The target was a bacterial DUF86 domain-containing protein.

Target sequence: MPDLEIIEKRIASFIEDLQNLKKYQNVTAEDIKKDKDILWILERGIYLLIQNLLDMLAHIVSADFNEKWDSYSDINEILVKHSMITEEDKMVLNQMAGFRNRLSHEYLSLDTNVLINIINNRLTDFSKFLLIIKNYCNL

Starting minibinder sequence: NDEDEADDRDTLILTSLLYQIMVQQGKRVKKRYENGMDPEEAAKEMAEIREKYMGDMAELKKENAEFKAKRAAAR

Predicted complex (target, then binder):
């Protein structure tokens, strides 16, 4: 049984962070060139959002599925094995985990178009996974 | 139109989650009250839970309206 108070607190923080990132929808590469603080906000916000999502899923796996894991990729595989997510969902979560890892390396400059694409086109993926967690936890 | 519908679906997901969190927090306070929690403290915690939920809901609805207005202005 996952600790629902921990999950609920993480969901509330996740929603707040998601809504803050939505404020930057329609951001352009020119906006980022003119104001590098936007770059920092997007990179940090997306990193924290992915980390929070993956940590909630890892908590569920550890609490309910009692399987050993070493990486988020292992977590996502276990979630498919137990039918909590689809193979397509796993591919998206693995992409998120890979992107989070790239964001944690200060030397690796990311193409700002990748960040712009996430803000403009991929934020609904996070809402989808919140719905999956909501339904699993009977919230 | 399609983007407005996606924002509405997201808002429904998020509001449903906030509501259920409020319900669960309230259930925990009620259980503690039934187990001897000070009645004045219980009333205070319930009010804080409700106030936070109402504030979060109001902010979420305001943000969704702002996203829609911003999109309409860009067209």
């Amino acid at each position: 049984m996952p600790d629902l108070e921990i999950i609920e607190k993480r969901i509330a923080s996740f929603i707040e962070d998601l809504q803050n990132l939505k404020k930057y929808q329609n951001v352009t590469a020119e906006d980022i060139k003119k104001d590098k603080d936007i770059l920092w906000i997007l990179e940090r916000g997306i990193y924290l959002l992915i980390q929070n999502l993956l940590d909630m899923l890892a908590h569920i796996v550890s609490a309910d599925f009692n399987e050993k894991w070493d990486s988020y990729s292992d977590i996502n595989e276990i979630l498919v094995k137990h039918s909590m997510i689809t193979e397509e969902d796993k591919m998206v979560l693995n992409q998120m985990a890979g992107f989070r890892n790239r964001l944690s390396h200060e030397y690796l400059s990311l193409d700002t178009n990748v960040l712009i694409n996430i803000i403009n086109n991929r934020l609904t993926d996070f809402s989808k996974f919140l719905l999956i967690i909501k339904n699993y936890c009977n919230l | 139109n399609d983007e407005d519908e996606a924002d509405d679906r997201d808002t429904l997901i998020l509001t449903s989650l906030l509501y259920q969190i409020m319900v669960q927090q309230g259930k925990r306070v009620k259980k503690r009250y039934e187990n001897g929690m000070d009645p004045e403290e219980a009333a205070k915690e319930m009010a804080e839970i409700r106030e936070k939920y109402m504030g979060d809901m109001a902010e979420l609805k305001k943000e969704n309206a702002e996203f829609k207005a911003k999109r309409a202005a860009a067209r």

All structures and effects on binding described here were predicted by computation, and none was measured in the laboratory.

## Trial 1: Phe67 to Tyr

Phe67, on the binder's second helix, lay against the target's Lys22 and Lys23. With tyrosine in its place, predicted affinity was lower, and the starting design remained the parent sequence. The variant could not be placed reliably on the target, so the contacts did not explain the cost of the added hydroxyl.

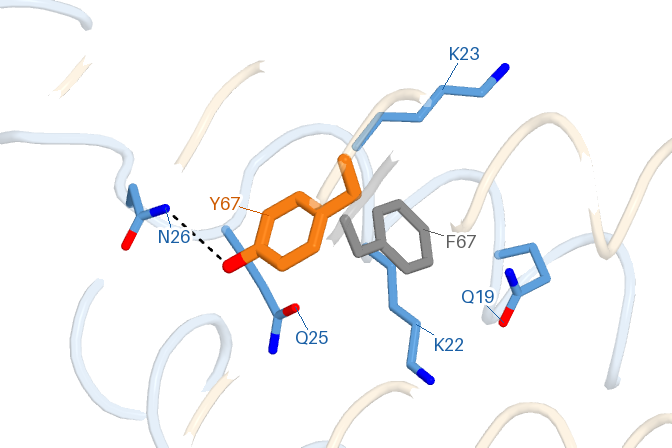
Phe67 to Tyr, with the old side chain in gray, the new one in orange, and target residues including Lys22 and Lys23 in blue. Throughout, dashed lines are the polar contacts of just the one model drawn; the discussion ignores those that don't recur across predictions.

## Trial 2: Leu17 to Glu

On the binder's first helix, Leu17 sat among the target's Ile11, Leu130, Lys134 and Leu139. Mutating it to glutamate was predicted to destabilize the complex severely. No dependable binding mode emerged, probably because burying a carboxylate in this largely hydrophobic pocket cost more than the nearby lysine could repay.

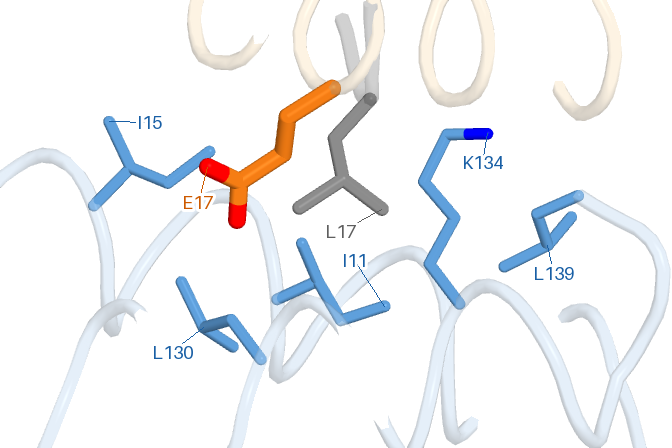
Leu17 to Glu, overlaid on the parent's pose, among target Ile11, Leu130, Lys134 and Leu139.

## Trial 3: Arg28 to Lys, Phe67 to Tyr

Binder Arg28, which touched target Glu5 and formed a salt bridge with Glu8, became lysine, while Phe67, beside target Lys22 and Lys23, again became tyrosine. Predicted affinity was much lower, and the binder's placement was uncertain. Since Tyr67 alone had cost less, the lysine probably added to the damage, perhaps because it lacks arginine's reach and broad hydrogen-bonding group.

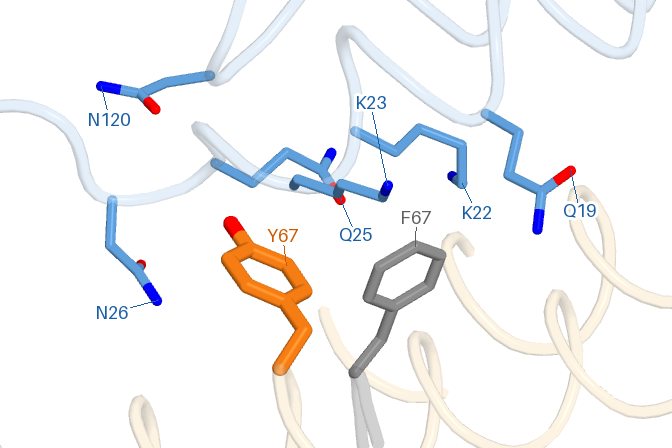
Phe67 to Tyr, shown with target Gln19, Lys22, Lys23 and Gln25.

## Trial 4: Asp10 to Leu, Leu14 to Gln

Binder Asp10 paired with target Lys22 and hydrogen-bonded to Ser127, and binder Leu14 rested on target Ile15. Changing them to leucine and glutamine, respectively, was predicted to be very harmful, leaving no convincing complex. A charged partner had been removed and a polar group put at a hydrophobic contact, and either could have been responsible.

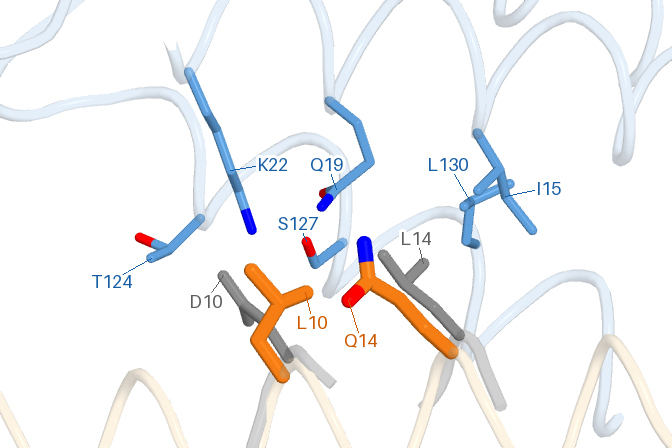
Asp10 to Leu and Leu14 to Gln, superimposed on the parent's pose, with target Ile15, Lys22 and Ser127.

## Trial 5: Ile21 to Val

The binder's Ile21 contacted Glu8 and Ile11 of the target. Trimming it to valine lowered predicted affinity. The model was too uncertain to show new contacts, but valine is one carbon smaller and may have filled the space less well.

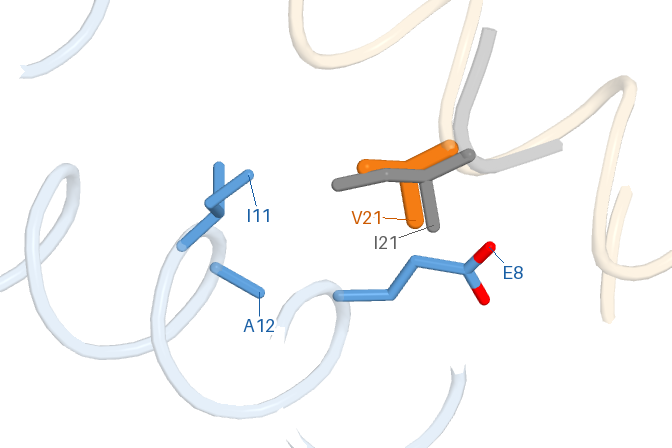
Ile21 to Val beside target Glu8, Ile11 and Ala12.

## Trial 6: Glu63 to Ser

Serine replaced binder Glu63, which had leaned on target Gln19 and hydrogen-bonded to it. The mutation was predicted to destabilize the complex. No trustworthy arrangement was obtained, though serine was plausibly too short to reach the glutamine.

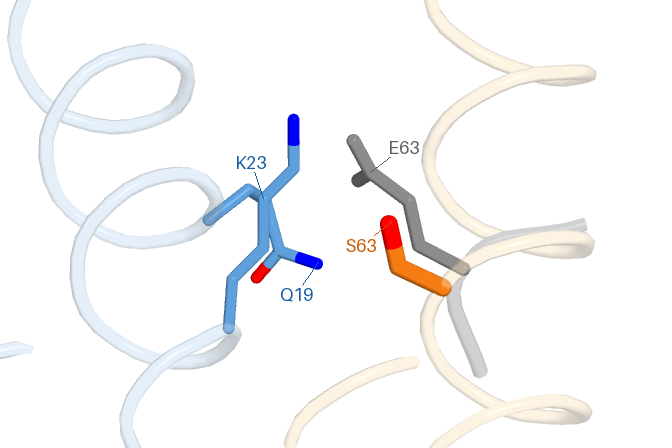
Glu63 to Ser with target Gln19 and Lys23.

## Trial 7: Leu17 to Glu, Leu18 to Tyr

Glutamate again replaced binder Leu17 among target Ile11, Leu130, Lys134 and Leu139, and tyrosine replaced binder Leu18, which touched target Ile15. Predicted affinity was far lower, with no well-defined docking. Glu17 had done comparable harm alone, so the trial said little about the tyrosine.

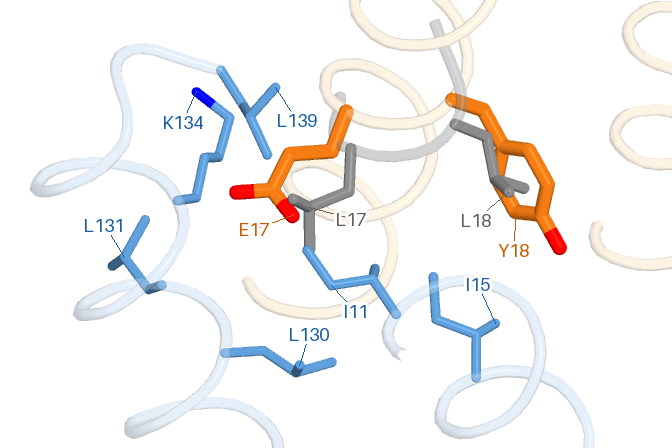
Leu17 to Glu and Leu18 to Tyr, laid over the parent's pose, with target Ile11, Ile15, Leu130 and Leu139.

## Trial 8: Leu14 to Met

Binder Leu14, whose partner on the target was Ile15, became methionine. Predicted affinity was much higher, and this variant became the parent sequence. Met14 kept Ile15 and also reached the target's Leu18, Gln19 and Leu130. Elsewhere, binder Asp7 gained a salt bridge to target Lys22, and binder Leu17 met Ile15. The longer, unbranched side chain probably extended between the target's helices where leucine could not.

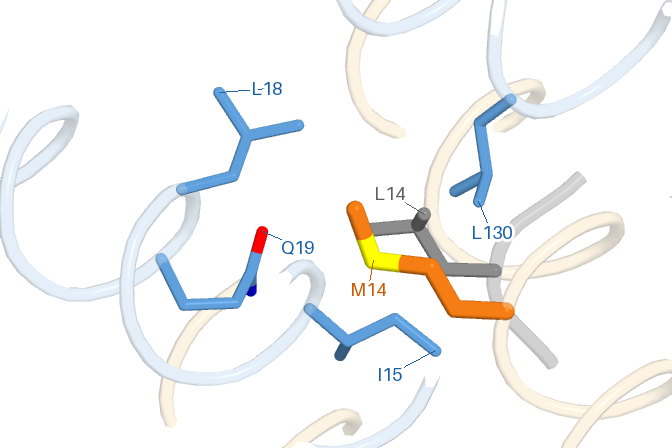
Leu14 to Met among target Ile15, Leu18, Gln19 and Leu130.

## Trial 9: Phe67 to Met

In the new parent sequence, Phe67 covered target Gln19, Lys22 and Lys23. Methionine here was predicted to be harmful and was not kept. It only grazed target Lys22 and Gln25. Although binder Leu60 gained contact with target Ile15, binder Glu63 lost its packing against Gln19, and binder Lys70 its hydrogen bond to the Lys23 backbone. A flat, nonpolar ring seemed to suit the lysines' hydrocarbon stems better than a flexible chain.

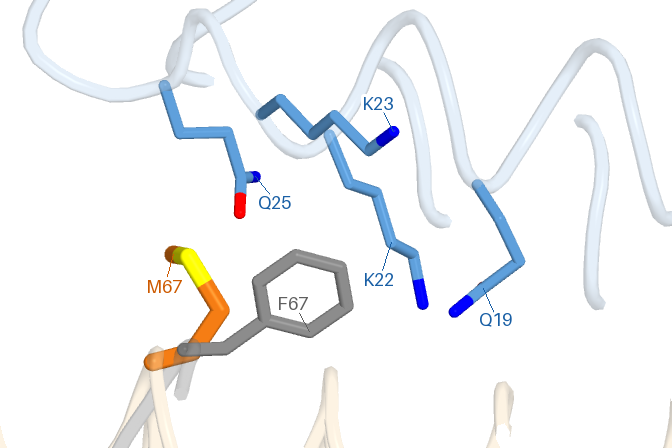
Phe67 to Met near target Gln19, Lys22, Lys23 and Gln25.

## Trial 10: Asp56 to Met, Leu60 to Ile

Binder Asp56, which had no consistent partner, became methionine, and binder Leu60, which touched target Gln19, became isoleucine. Together they were predicted to stabilize the complex, and both joined Met14 in the parent sequence.

Met56 lay across target Ala12 and Glu16, while Ile60 contacted Ile15 as well as Gln19. Binder Asn64 gained hydrogen bonds to target Gln19 and Lys22, although the binder's Leu17, Gln24 and Glu63 gave up some packing. Wider hydrophobic coverage by the second helix was the likely benefit, but neither mutation was tested alone.

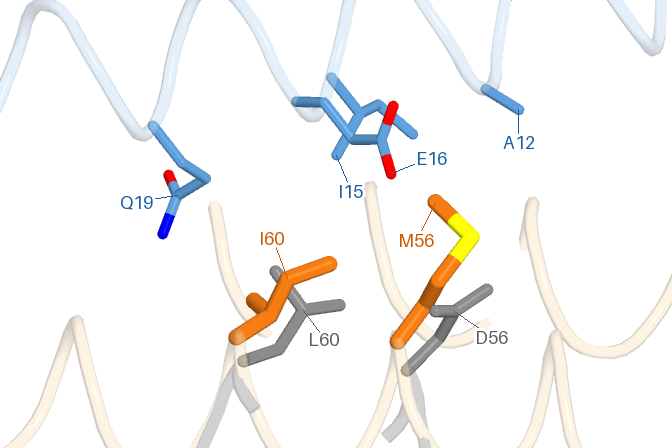
Asp56 to Met and Leu60 to Ile with target Ala12, Ile15, Glu16 and Gln19.

## Trial 11: Ile13 to Thr

Ile13 of the binder nestled against target Leu130 and Leu131. Threonine at this position gave lower predicted affinity. It made only glancing contact with target Leu131 and Lys134, and binder Asn64 lost its hydrogen bond to target Lys22. A smaller, more polar residue was presumably a poor cover for the leucines.

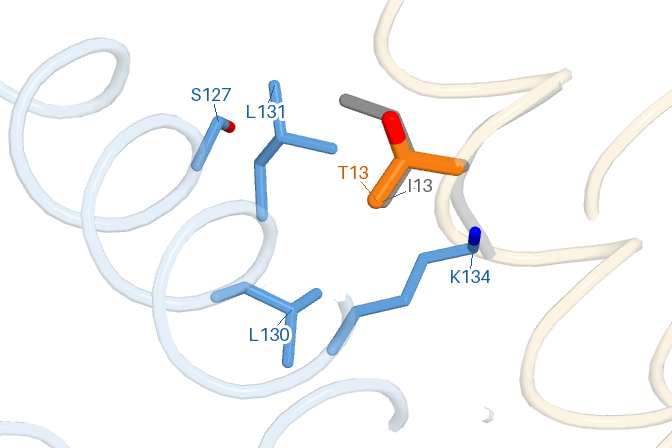
Ile13 to Thr beside target Ser127, Leu130, Leu131 and Lys134.

## Trial 12: Ala6 to Tyr, Leu18 to Gln

Binder Ala6, which just brushed target Thr124, became tyrosine, and binder Leu18, seated on target Ala12 and Ile15, became glutamine. The pair was predicted to destabilize the complex greatly, and the binder found no reliable position. Losing a hydrophobic contact at 18 and crowding at 6 were both plausible causes that this trial could not separate.

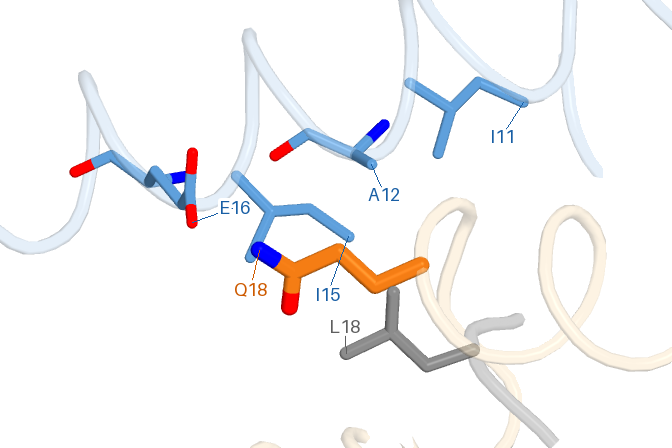
Leu18 to Gln, overlaid on the parent's pose, with target Ile11, Ala12, Ile15 and Glu16.

## Trial 13: Glu59 to Lys

The binder's Glu59 made no lasting contact with the target. Reversing its charge with lysine was predicted to be harmless but brought no gain, so the parent sequence stayed the same. Lys59 came near the like charge of target Lys23, and solvent may have screened the repulsion.

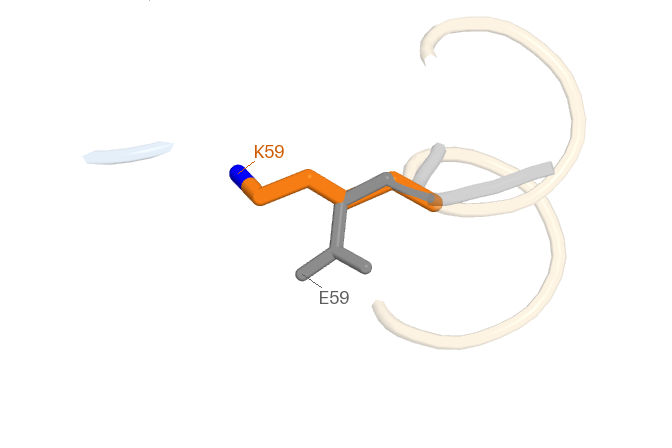
Glu59 to Lys, with no target residue near enough to be drawn.

## Trial 14: Met14 to Tyr, Arg28 to Asn

Tyrosine replaced binder Met14, which contacted target Ile15, Leu18 and Gln19, and asparagine replaced binder Arg28, the partner of target Glu5 and Glu8. Predicted affinity was far lower.

Tyr14 touched target Ile15, Gln19 and Leu130 and hydrogen-bonded to Ser127, but missed Leu18, while Asn28 made no stable contact. The binder's Ile13, Ile60 and Asn64 also lost interactions, though its Leu17 and Gln24 regained some. The missing salt bridge, a rigid ring shifting the fit, or both could have explained the drop.

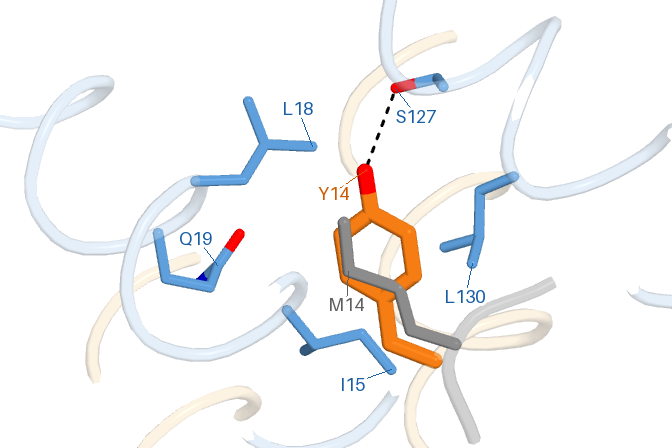
Met14 to Tyr among target Ile15, Leu18, Gln19, Ser127 and Leu130.

## Trial 15: Met56 to Asn, Phe67 to Gln

Binder Met56, over target Ala12 and Glu16, became asparagine, and binder Phe67, against target Lys22 and Lys23, became glutamine. This combination was predicted to be harmful. Asn56 had no regular partner, Gln67 traded the ring's packing for a hydrogen bond to the Lys22 backbone, and contacts around target Ile15 and Gln19 were reshuffled. The amides probably could not replace the lost nonpolar surface, though the share of each was unknown.

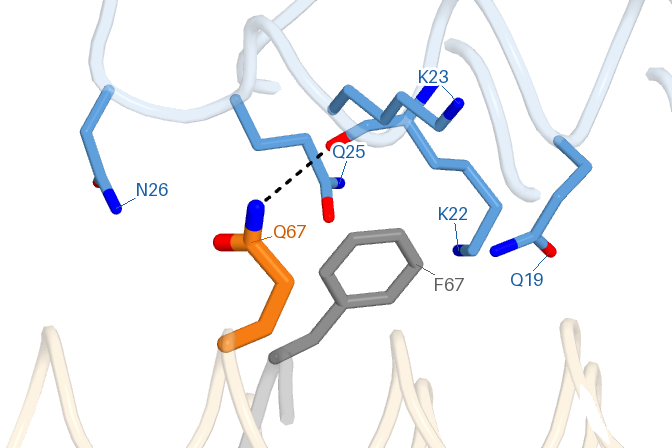
Phe67 to Gln near target Gln19, Lys22, Lys23 and Gln25.

## Trial 16: Arg28 to His

Binder Arg28 ran alongside target Glu5 and formed an ion pair with Glu8. With histidine there, predicted affinity was lower. His28 touched both glutamates and hydrogen-bonded to Glu8, as did binder Gln25, but the salt bridge was gone, and the binder's Asp10, Ile13 and Met14 lost contacts. A mostly neutral histidine likely matched this acidic patch less well.

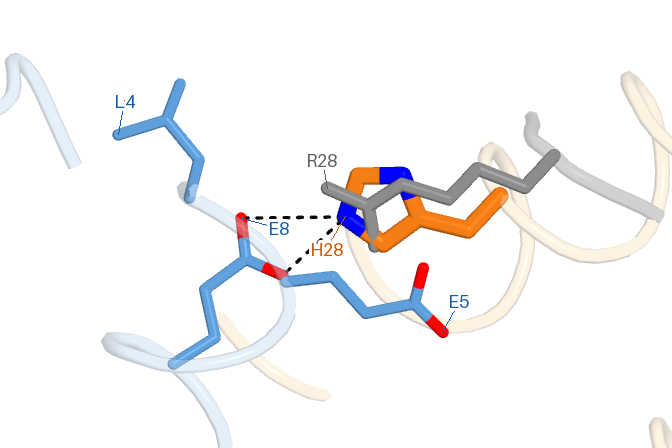
Arg28 to His with target Leu4, Glu5 and Glu8.

## Trial 17: Leu17 to Val

Valine replaced binder Leu17 in the pocket formed by target Ile11, Leu130, Lys134 and Leu139. Predicted affinity was essentially unchanged, and the parent sequence kept leucine. Val17 no longer reached Leu130 but retained the other contacts. Set beside the glutamate result, this suggested that hydrophobic character mattered more here than exact size.

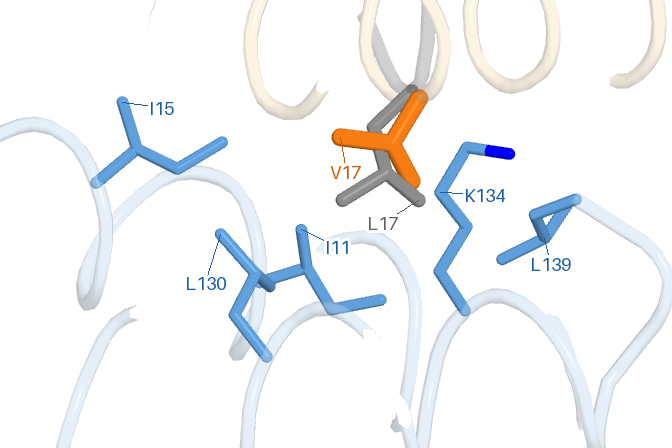
Leu17 to Val among target Ile11, Leu130, Lys134 and Leu139.

## Trial 18: Asp10 to Glu

Binder Asp10 linked target Lys22 and Ser127 through a salt bridge and a hydrogen bond. Lengthening it to glutamate was predicted to destabilize the complex. Glu10 preserved both interactions and added packing against Ser127, while binder Asn64 lost its hydrogen bond to Lys22. The longer chain may have displaced that lysine, but the contacts offered no clear explanation.

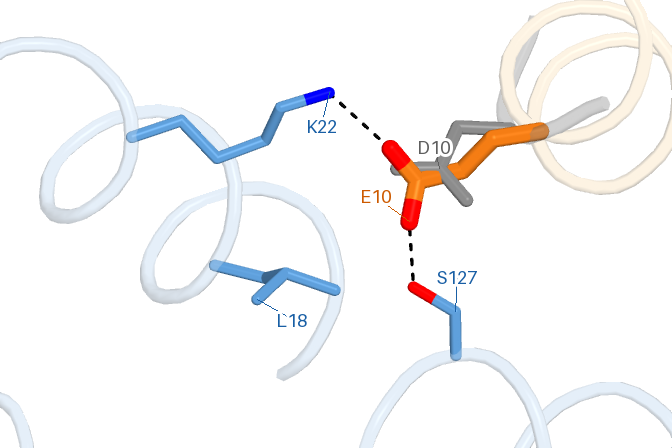
Asp10 to Glu beside target Leu18, Lys22 and Ser127.

## What the target wants from a binder

The best design of the series carried Leu14 to Met, Asp56 to Met and Leu60 to Ile. Its interface was modelled with confidence, and its predicted affinity was much higher than that of the starting design.

Final sequence: NDEDEADDRDTLIMTSLLYQIMVQQGKRVKKRYENGMDPEEAAKEMAEIREKYMGMMAEIKKENAEFKAKRAAAR

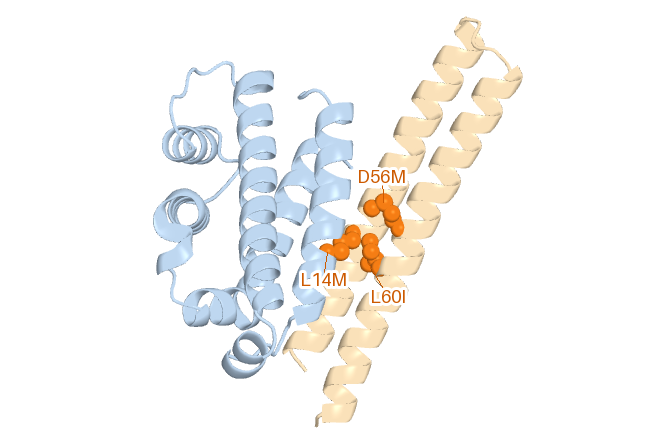
The whole final complex, with the target in pale blue, the binder in pale orange, and side chains that differ from the start as orange spheres.

The predictions favored a hydrophobic face on the binder's first helix, laid against target Ile11, Ile15, Leu18, Leu130, Leu131 and Leu139. Long, flexible methionine at binder position 14 gave the clearest gain. Around it, they favored isoleucine at 13 and 21 and either leucine or valine at 17. Leucine was retained at 18, though that position was only varied alongside others.

On the second helix, they favored Met56 and Ile60 as a pair over target Ala12, Ile15, Glu16 and Gln19, and phenylalanine at 67 against target Lys22 and Lys23. Polar contacts bordered this core, with binder Arg28 at target Glu8, binder Asp10 at target Lys22 and Ser127, and binder Glu63 and Asn64 at target Gln19.

By these predictions, a binder should avoid charged or polar residues in the hydrophobic face and shorter side chains at 21, 28 and 63. Even conservative mutations, such as glutamate at 10 or tyrosine at 67, lowered predicted affinity, whereas position 59, outside the contact surface, tolerated a reversal of charge.